# Nanobody edits against an Emticicia DUF4369 domain-containing protein

Target, the DUF4369 domain-containing protein from Emticicia (possibly one domain of it): MEVLKKKKLALLISFFILAIQAYTPPKFRCSIIADGQCLLGKNMFINNPYINSTFKVTVRTYRQEGTKKSKSDKIYKVIAGGRIFLGCTKESLSSYPHFVDKQYEIINETRIL

Starting nanobody, numbered sequentially along the chain: QVQLQESGGGLVQAGGSLRLSCAASGRTSSLREMGWFRQAPGKEREFVTAIALSGGYTNYADSVKGRFTISRDNAKNTAYLQMNSLKPEDTAVYYCAGKAGGSDTPPSELLYWGQGTQVTVSS

Computed backbone of the complex, before any changes:
């Protein structure tokens, strides 16, 4: 009985730890969203759902052209309640490697007053 | 700029086949991708399929995979949509779309649109 009570308590504590981790708030206020089709892939945007706040957002673009990987950073001013078009997740090239795959990540965010 | 002209729409019975064409004209040397969207009455326009003009990559909406085939003839600046095993729910206006290349300007990310061609599938 004592061992079984300790096992039940350990399970309950583990559940609370997992639940706490599940409620970790988002790192940034703005987010990257997909909205619509750009033929080969999806249109990607920075979205600012905050109607009273403007943000300076640094977005890292990860590009893959065949086996070649690269990244670049760009800073955007995303006005309150606004969105900015970033680009398409897949675009064709005129020659080898024929395609570029792109992914976008917010790496920094500063509120502007 | 680029102009797109669809053809090949019409009336067909369920289970039948139809082939659409989209001819591009104008400044086609910058054109990189072509595809099809469709819009049924009272519904939002939806993606159907697209093809890269270089390398031949294709993308299909799940609802048409295995029934529709996109192809292109780069010498004619033309994309084709072969539609097989047609269903009444495929009834829509089919719009050709094109995308130019180039990463430096917003126009390179714009879609060019055809005027649309009606496809009607009767049961």
């Amino acid at each position: 009985m004592e061992v079984l009570k300790k096992k039940k308590l350990a399970l309950l504590i583990s559940f609370f730890i997992l639940a706490i981790q599940a409620y970790t708030p988002p790192k940034f206020r703005c987010s990257i969203i997909a909205d619509g089709q750009c033929l080969l892939g999806k249109n990607m945007f920075i979205n600012n759902p905050y109607i009273n706040s403007t943000f300076k957002v640094t977005v890292r673009t990860y590009r893959q052209e065949g086996t070649k990987k690269s990244k670049s950073d760009k800073i955007y001013k995303v006005i309150a309640g606004g969105r900015i078009f970033l680009g398409c997740t897949k675009e064709s090239l005129s020659s080898y490697p024929h395609f570029v795959d792109k992914q976008y990540e917010i790496i920094n965010e500063t509120r502007i007053l | 700029q680029v102009q797109l002209q669809e053809s090949g729409g019409g009336l067909v019975q369920a289970g039948g086949s139809l082939r659409l064409s989209c001819a591009a004209s104008g400044r086609t040397s910058s054109l990189r991708e072509m595809g099809w969207f469709r819009q049924a009455p009272g519904k939002e326009r939806e993606f159907v399929t697209a093809i890269a003009l270089s390398g031949g990559y294709t993308n299909y909406a799940d609802s048409v995979k295995g029934r529709f085939t996109i192809s292109r003839d780069n010498a004619k600046n033309t994309a084709y949509l072969q539609m097989n095993s047609l269903k009444p729910e495929d009834t829509a206006v089919y719009y050709c779309a094109g995308k130019a290349g180039g990463s430096d300007t917003p126009p390179s990310e714009l879609l060019y649109w055809g005027q649309g061609t009606q496809v009607t599938v009767s049961s």

All structures and outcomes here were computed, with each effect drawn from a comparison of predicted interfaces and none measured.

## CDR2 and CDR1 near the target's Ser92 and Ser94

S54T was predicted to leave binding about as it was. In CDR2, Ser54 had rested against the target's Ser94 and hydrogen-bonded to that residue's backbone and to His98. The bulkier threonine only leaned on His98, and the binder's Arg32 lost its backbone hydrogen bond to the target's Ser92. These losses do not explain the level result. The starting design remained the reference.

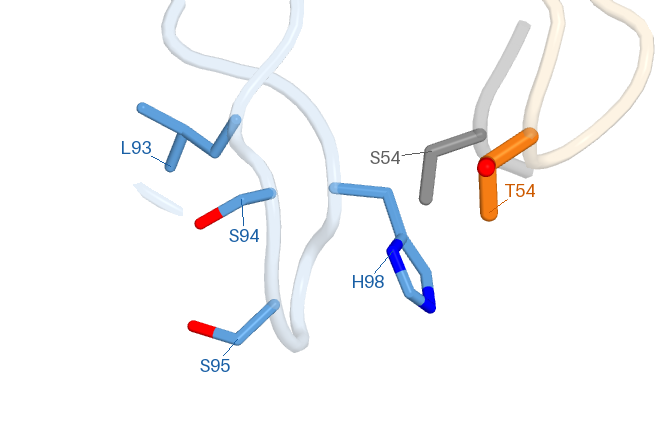
S54T near the target's Leu93, Ser94, Ser95 and His98, with the old side chain gray, the new one orange and target residues blue. Only one of the repeated predictions is pictured each time, with dashes for its possible hydrogen bonds; the discussion ignores those that don't recur across predictions.

With E33L in place, predicted binding fell steeply. Glu33 in CDR1 had lain against the target's Leu39, Leu40 and Ser92, hydrogen-bonding to both the side chain and backbone of the serine. The variant could not be placed reliably on the target, perhaps because leucine offers nonpolar bulk without any side-chain hydrogen bonding.

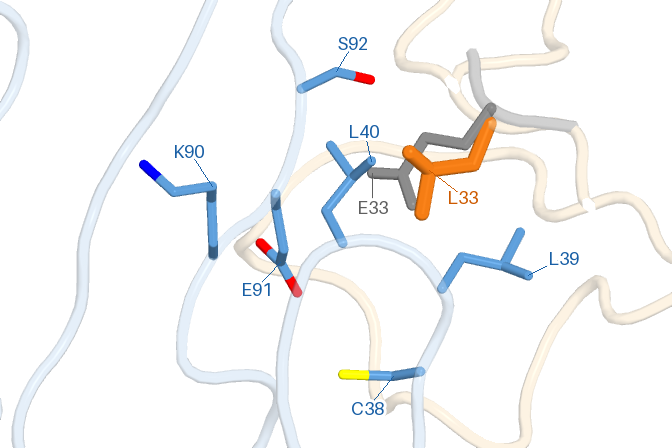
E33L laid onto the reference pose, near the target's Leu39, Leu40, Glu91 and Ser92.

## Around the target's Leu39

Introduced at the base of CDR3, A97Y was a major setback for predicted binding. Ala97 had only grazed the target's Leu39, and the tyrosine variant yielded no dependable complex. That leucine was already surrounded by the binder's Glu33, Phe37, Phe47, Ala50 and Leu111, so there was probably no room for another ring.

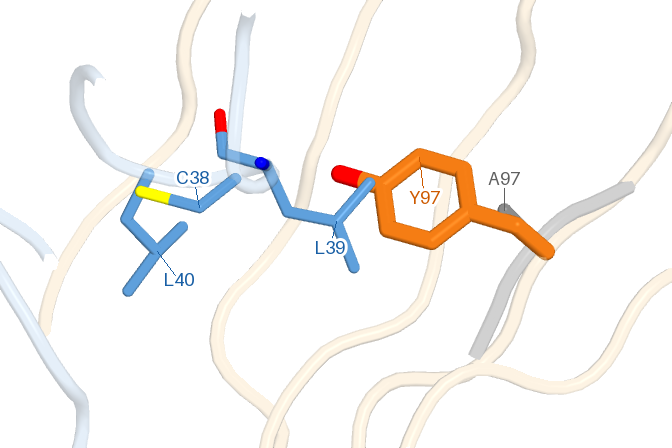
A97Y laid onto the reference pose, near the target's Cys38, Leu39 and Leu40.

The computed verdict on G35Q was strongly detrimental. Gly35 in CDR1 had also just brushed the target's Leu39, and the glutamine variant's position on the target was uncertain. A long polar side chain may have filled space that the leucine needed.

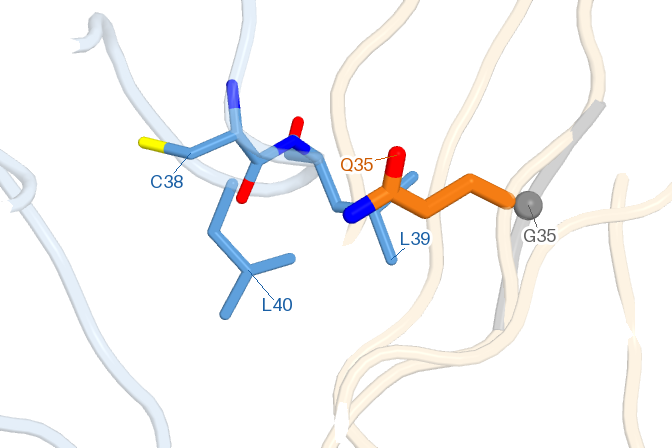
G35Q laid onto the reference pose, near the target's Cys38, Leu39 and Leu40.

## Position 57 in CDR2

The modelled interaction between the target and the Y57R variant suffered badly. Tyr57 had lain against the target's Leu40, Lys90 and Phe99, whereas arginine gave no trustworthy binding mode. Replacing a ring with a flexible, positive side chain beside a lysine and two hydrophobic residues was a plausible cause.

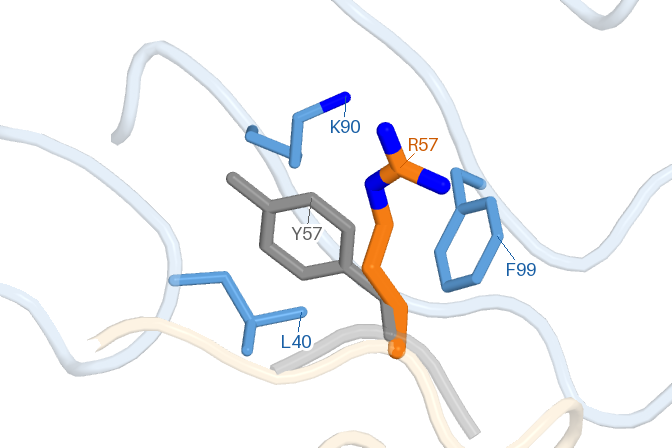
Y57R laid onto the reference pose, near the target's Leu40, Lys90 and Phe99.

The binder with Y57H was expected to bind about as avidly as the reference, which stayed unchanged. Histidine kept tyrosine's contact with the target's Lys90 but no longer reached Leu40 or Phe99. Together, the two candidates suggested that a flat, largely uncharged ring mattered more here than tyrosine's full reach.

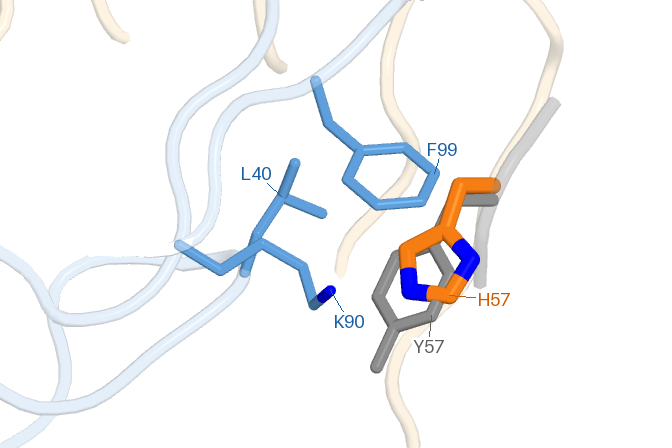
Y57H near the target's Leu40, Lys90 and Phe99.

## CDR1 at the target's Ser92

E33I was predicted to weaken binding greatly. As with leucine, no reliable complex emerged. A second hydrophobic shape had fared no better, which pointed to a need for Glu33's polar end at the target's Ser92, despite the neighbouring Leu39 and Leu40.

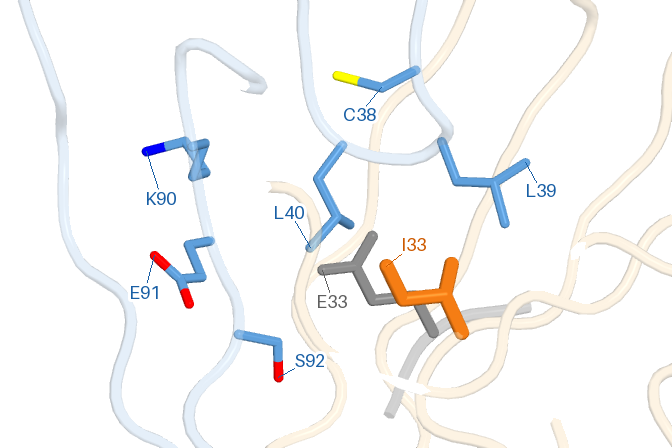
E33I near the target's Leu39, Leu40, Glu91 and Ser92.

With R32H in place, predicted binding rose, and this candidate became the reference. Arg32 had touched the target's Ser94 and used its own backbone to hydrogen-bond to Ser92. Histidine kept the Ser94 contact and bonded to the backbone of Ser92.

Elsewhere, the binder's Ser54 left the target's Ser94 and met Pro97, while Glu33 lost its bond to the Ser92 side chain. In CDR3, Ser103 gained a backbone hydrogen bond to the target's Glu91, and Pro107 reached the target's Asn43. The compact ring may have let the whole interface settle into a closer fit.

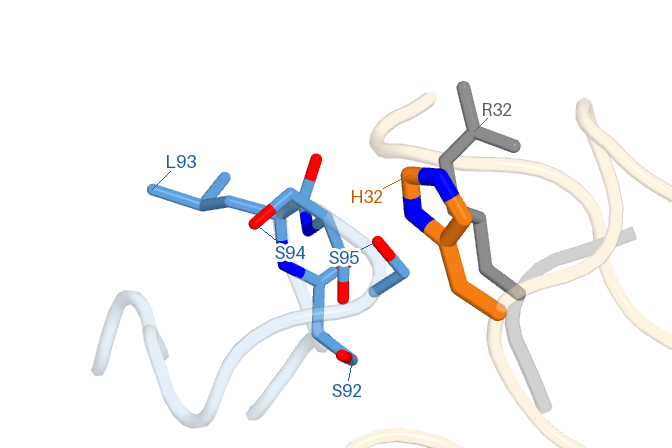
R32H near the target's Ser92, Leu93, Ser94 and Ser95.

## CDR2 and CDR1 along the target's Leu40 and Ser92–Phe99

Introduced into the R32H reference, G55S was a setback for predicted binding. Gly55 had skimmed the target's Pro97 and Phe99, while serine met His98. The binder's His32 lost the target's Ser94, and Ser54 lost Pro97. Glu33 regained its bond to the target's Ser92, Lys99 reached the target's Leu39, and Asp104 moved clear of the like-charged target Glu91, but these did not compensate. The CDR2 turn may have depended on glycine's backbone freedom.

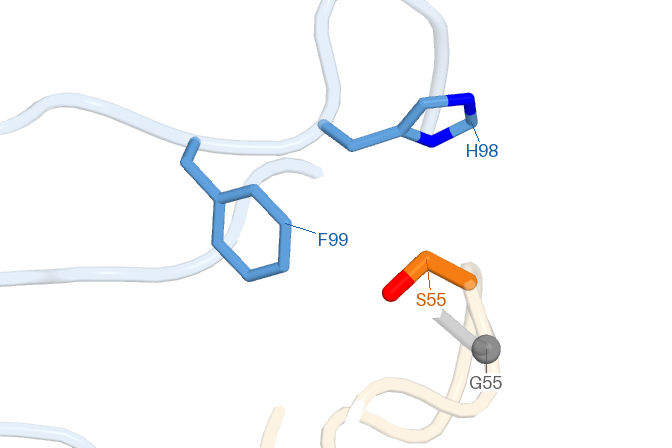
G55S near the target's His98 and Phe99.

The computed verdict on S54A was detrimental. In this reference, Ser54 had nestled against the target's Ser95, Tyr96 and Pro97, but alanine made only glancing contact with Leu93, Ser94 and His98. The binder's Ala52 and Pro107 lost the target's Leu40 and Asn43 respectively, although Glu33 recovered its bond to Ser92. Since threonine had been tolerated in the starting design, a hydroxyl or its modest bulk may have helped seat this loop.

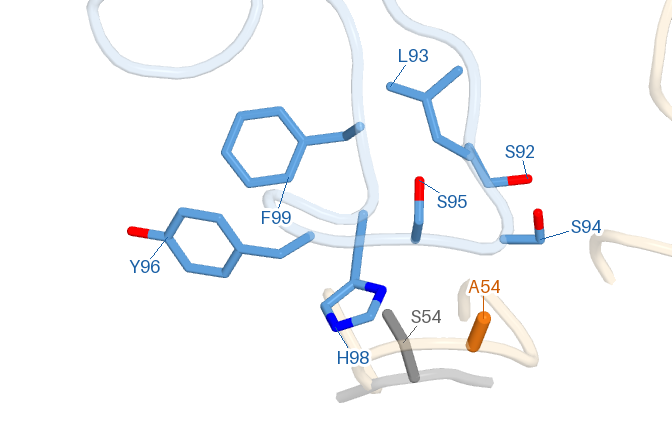
S54A near the target's Leu93, Ser94, Ser95, Tyr96 and His98.

The predicted interaction between the target and the H32S variant suffered heavily. Serine touched the target's Ser92 but kept neither histidine's hydrogen bond to that backbone nor its contact with Ser94. The binder's Ser54 also lost the target's Pro97, and Pro107 lost Phe85. Arginine and histidine had both reached the target's Ser94, so serine was probably too short.

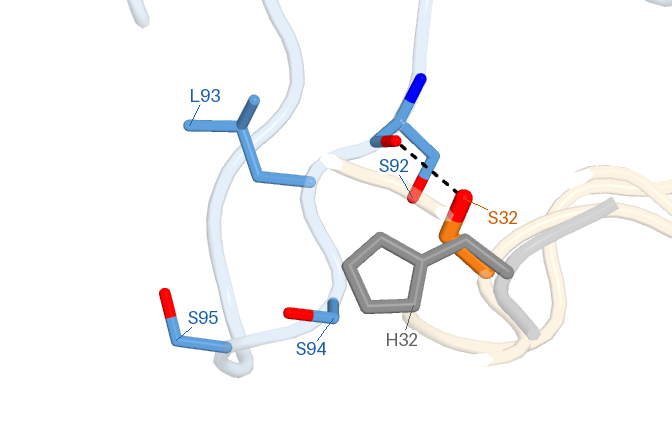
H32S near the target's Ser92, Leu93, Ser94 and Ser95.

The binder with I51D was expected to bind far less avidly than the reference. Ile51 had been only marginally in touch with the target's Leu40, and aspartate made no lasting contact. The binder's Ala52 lost the target's Leu40, and Pro107 lost Asn43. This isoleucine usually faces a nanobody's core, so a charge there may have disturbed the support beneath CDR2.

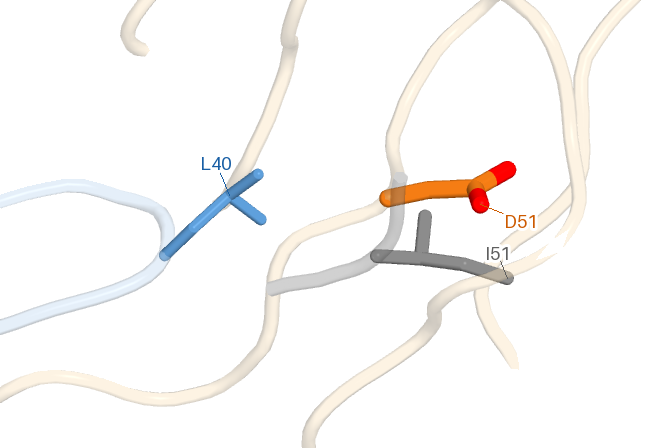
I51D near the target's Leu40.

## CDR3 and CDR1 around the target's Glu91 and Phe85

K99A was predicted to weaken binding sharply. The binder's Lys99 in CDR3 had rested against the target's Glu91 and formed a salt bridge with it. Alanine has neither the reach nor the charge for this, and the variant had no well-defined placement. The lysine probably served as an anchor.

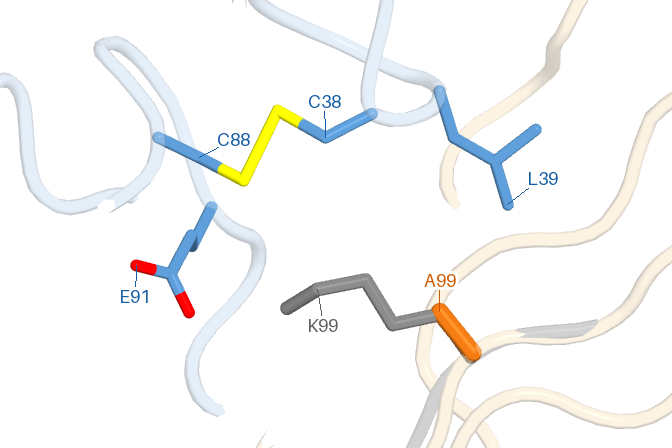
K99A laid onto the reference pose, near the target's Cys38, Leu39, Cys88 and Glu91.

With E33R in place, predicted binding dropped steeply, again without a credible complex. In the reference, Glu33 had touched the target's Leu40 and Ser92 and hydrogen-bonded to the serine's backbone. The nearby acidic Glu91 of the target evidently did not make a positive charge welcome. Leucine, isoleucine and arginine all lack a side-chain hydrogen-bond acceptor, which may explain their shared outcome.

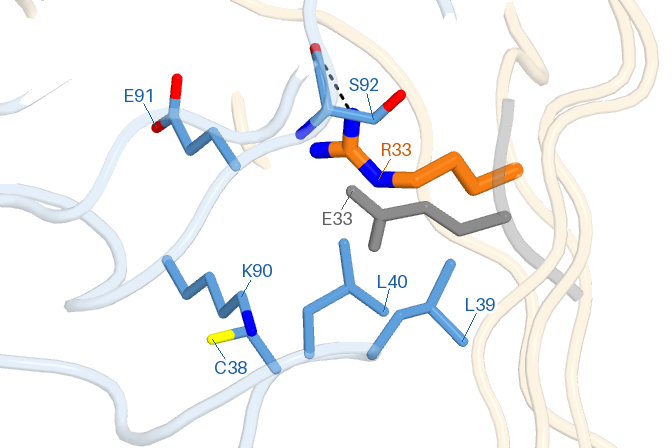
E33R near the target's Leu39, Leu40, Lys90, Glu91 and Ser92.

Introduced into CDR3, G101P was an improvement for predicted binding, and it joined R32H in the reference. Gly101 had hardly met the target's Ser92, whereas proline sat against Leu93. The binder's Gly102 gained a backbone hydrogen bond to the target's Glu91, Lys99 reached the target's Cys38, and Pro107 reached Phe45. The binder's Asp104 lost both an unfavorable approach to the target's Glu91 and a salt bridge with the target's Lys102. Proline plausibly added a hydrophobic contact while stiffening the loop in a useful shape.

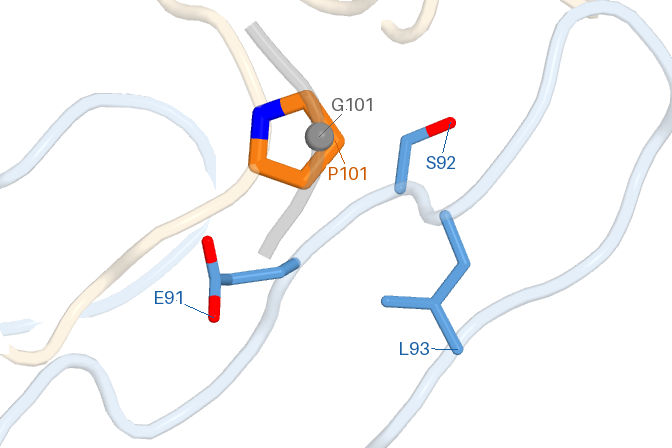
G101P near the target's Glu91, Ser92 and Leu93.

The computed verdict on P107L was detrimental. Pro107 had fitted against the target's Asn43, Phe45 and Phe85, while leucine kept only a faint contact with Phe85. The binder's His32 lost its close fit against the target's Ser92, although Glu33 regained a hydrogen bond there. Proline's compact, rigid ring seemed to suit this aromatic patch better than a larger, mobile side chain.

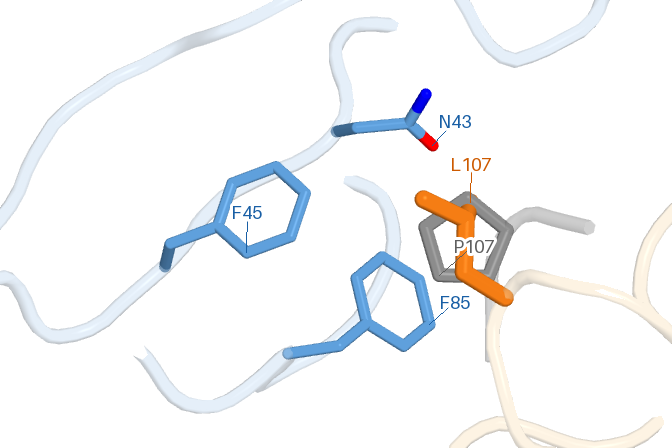
P107L near the target's Asn43, Phe45 and Phe85.

## The whole interface

The best design was R32H/G101P, with a confidently modelled interface and far better predicted binding than the start.

Its sequence: QVQLQESGGGLVQAGGSLRLSCAASGRTSSLHEMGWFRQAPGKEREFVTAIALSGGYTNYADSVKGRFTISRDNAKNTAYLQMNSLKPEDTAVYYCAGKAPGSDTPPSELLYWGQGTQVTVSS

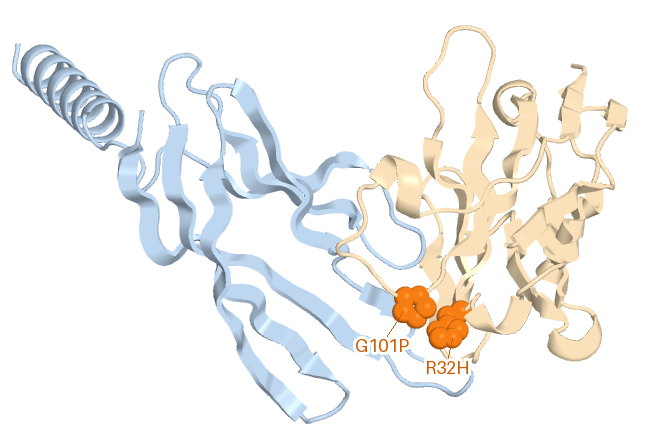
The final complex, with the target pale blue, the binder pale orange and the side chains that differ from the start as orange spheres.

The predictions favored a snug, mostly hydrophobic seat for the target's Leu39 and Leu40. The binder's Phe37, Phe47, Ala50, Ala52 and Leu111 supplied it, though none was edited. Beside them, the small Gly35 and Ala97 were preferred to bulky replacements.

Along the target's Glu91–Ser94, the predictions favored His32 and Glu33 for hydrogen bonds to the backbone, Lys99 for the salt bridge, and Pro101 against Leu93. At the edges, they favored tyrosine or histidine at binder position 57 beside the target's Lys90, a small hydroxyl-bearing residue at 54, glycine at 55, and proline at 107 against the target's Phe45 and Phe85.

The changes predicted to be most costly, and so the ones to avoid, were crowding the target's Leu39, making binder position 33 hydrophobic or positive, shortening 32 or 99 to a small residue, and placing aspartate at 51 or arginine at 57.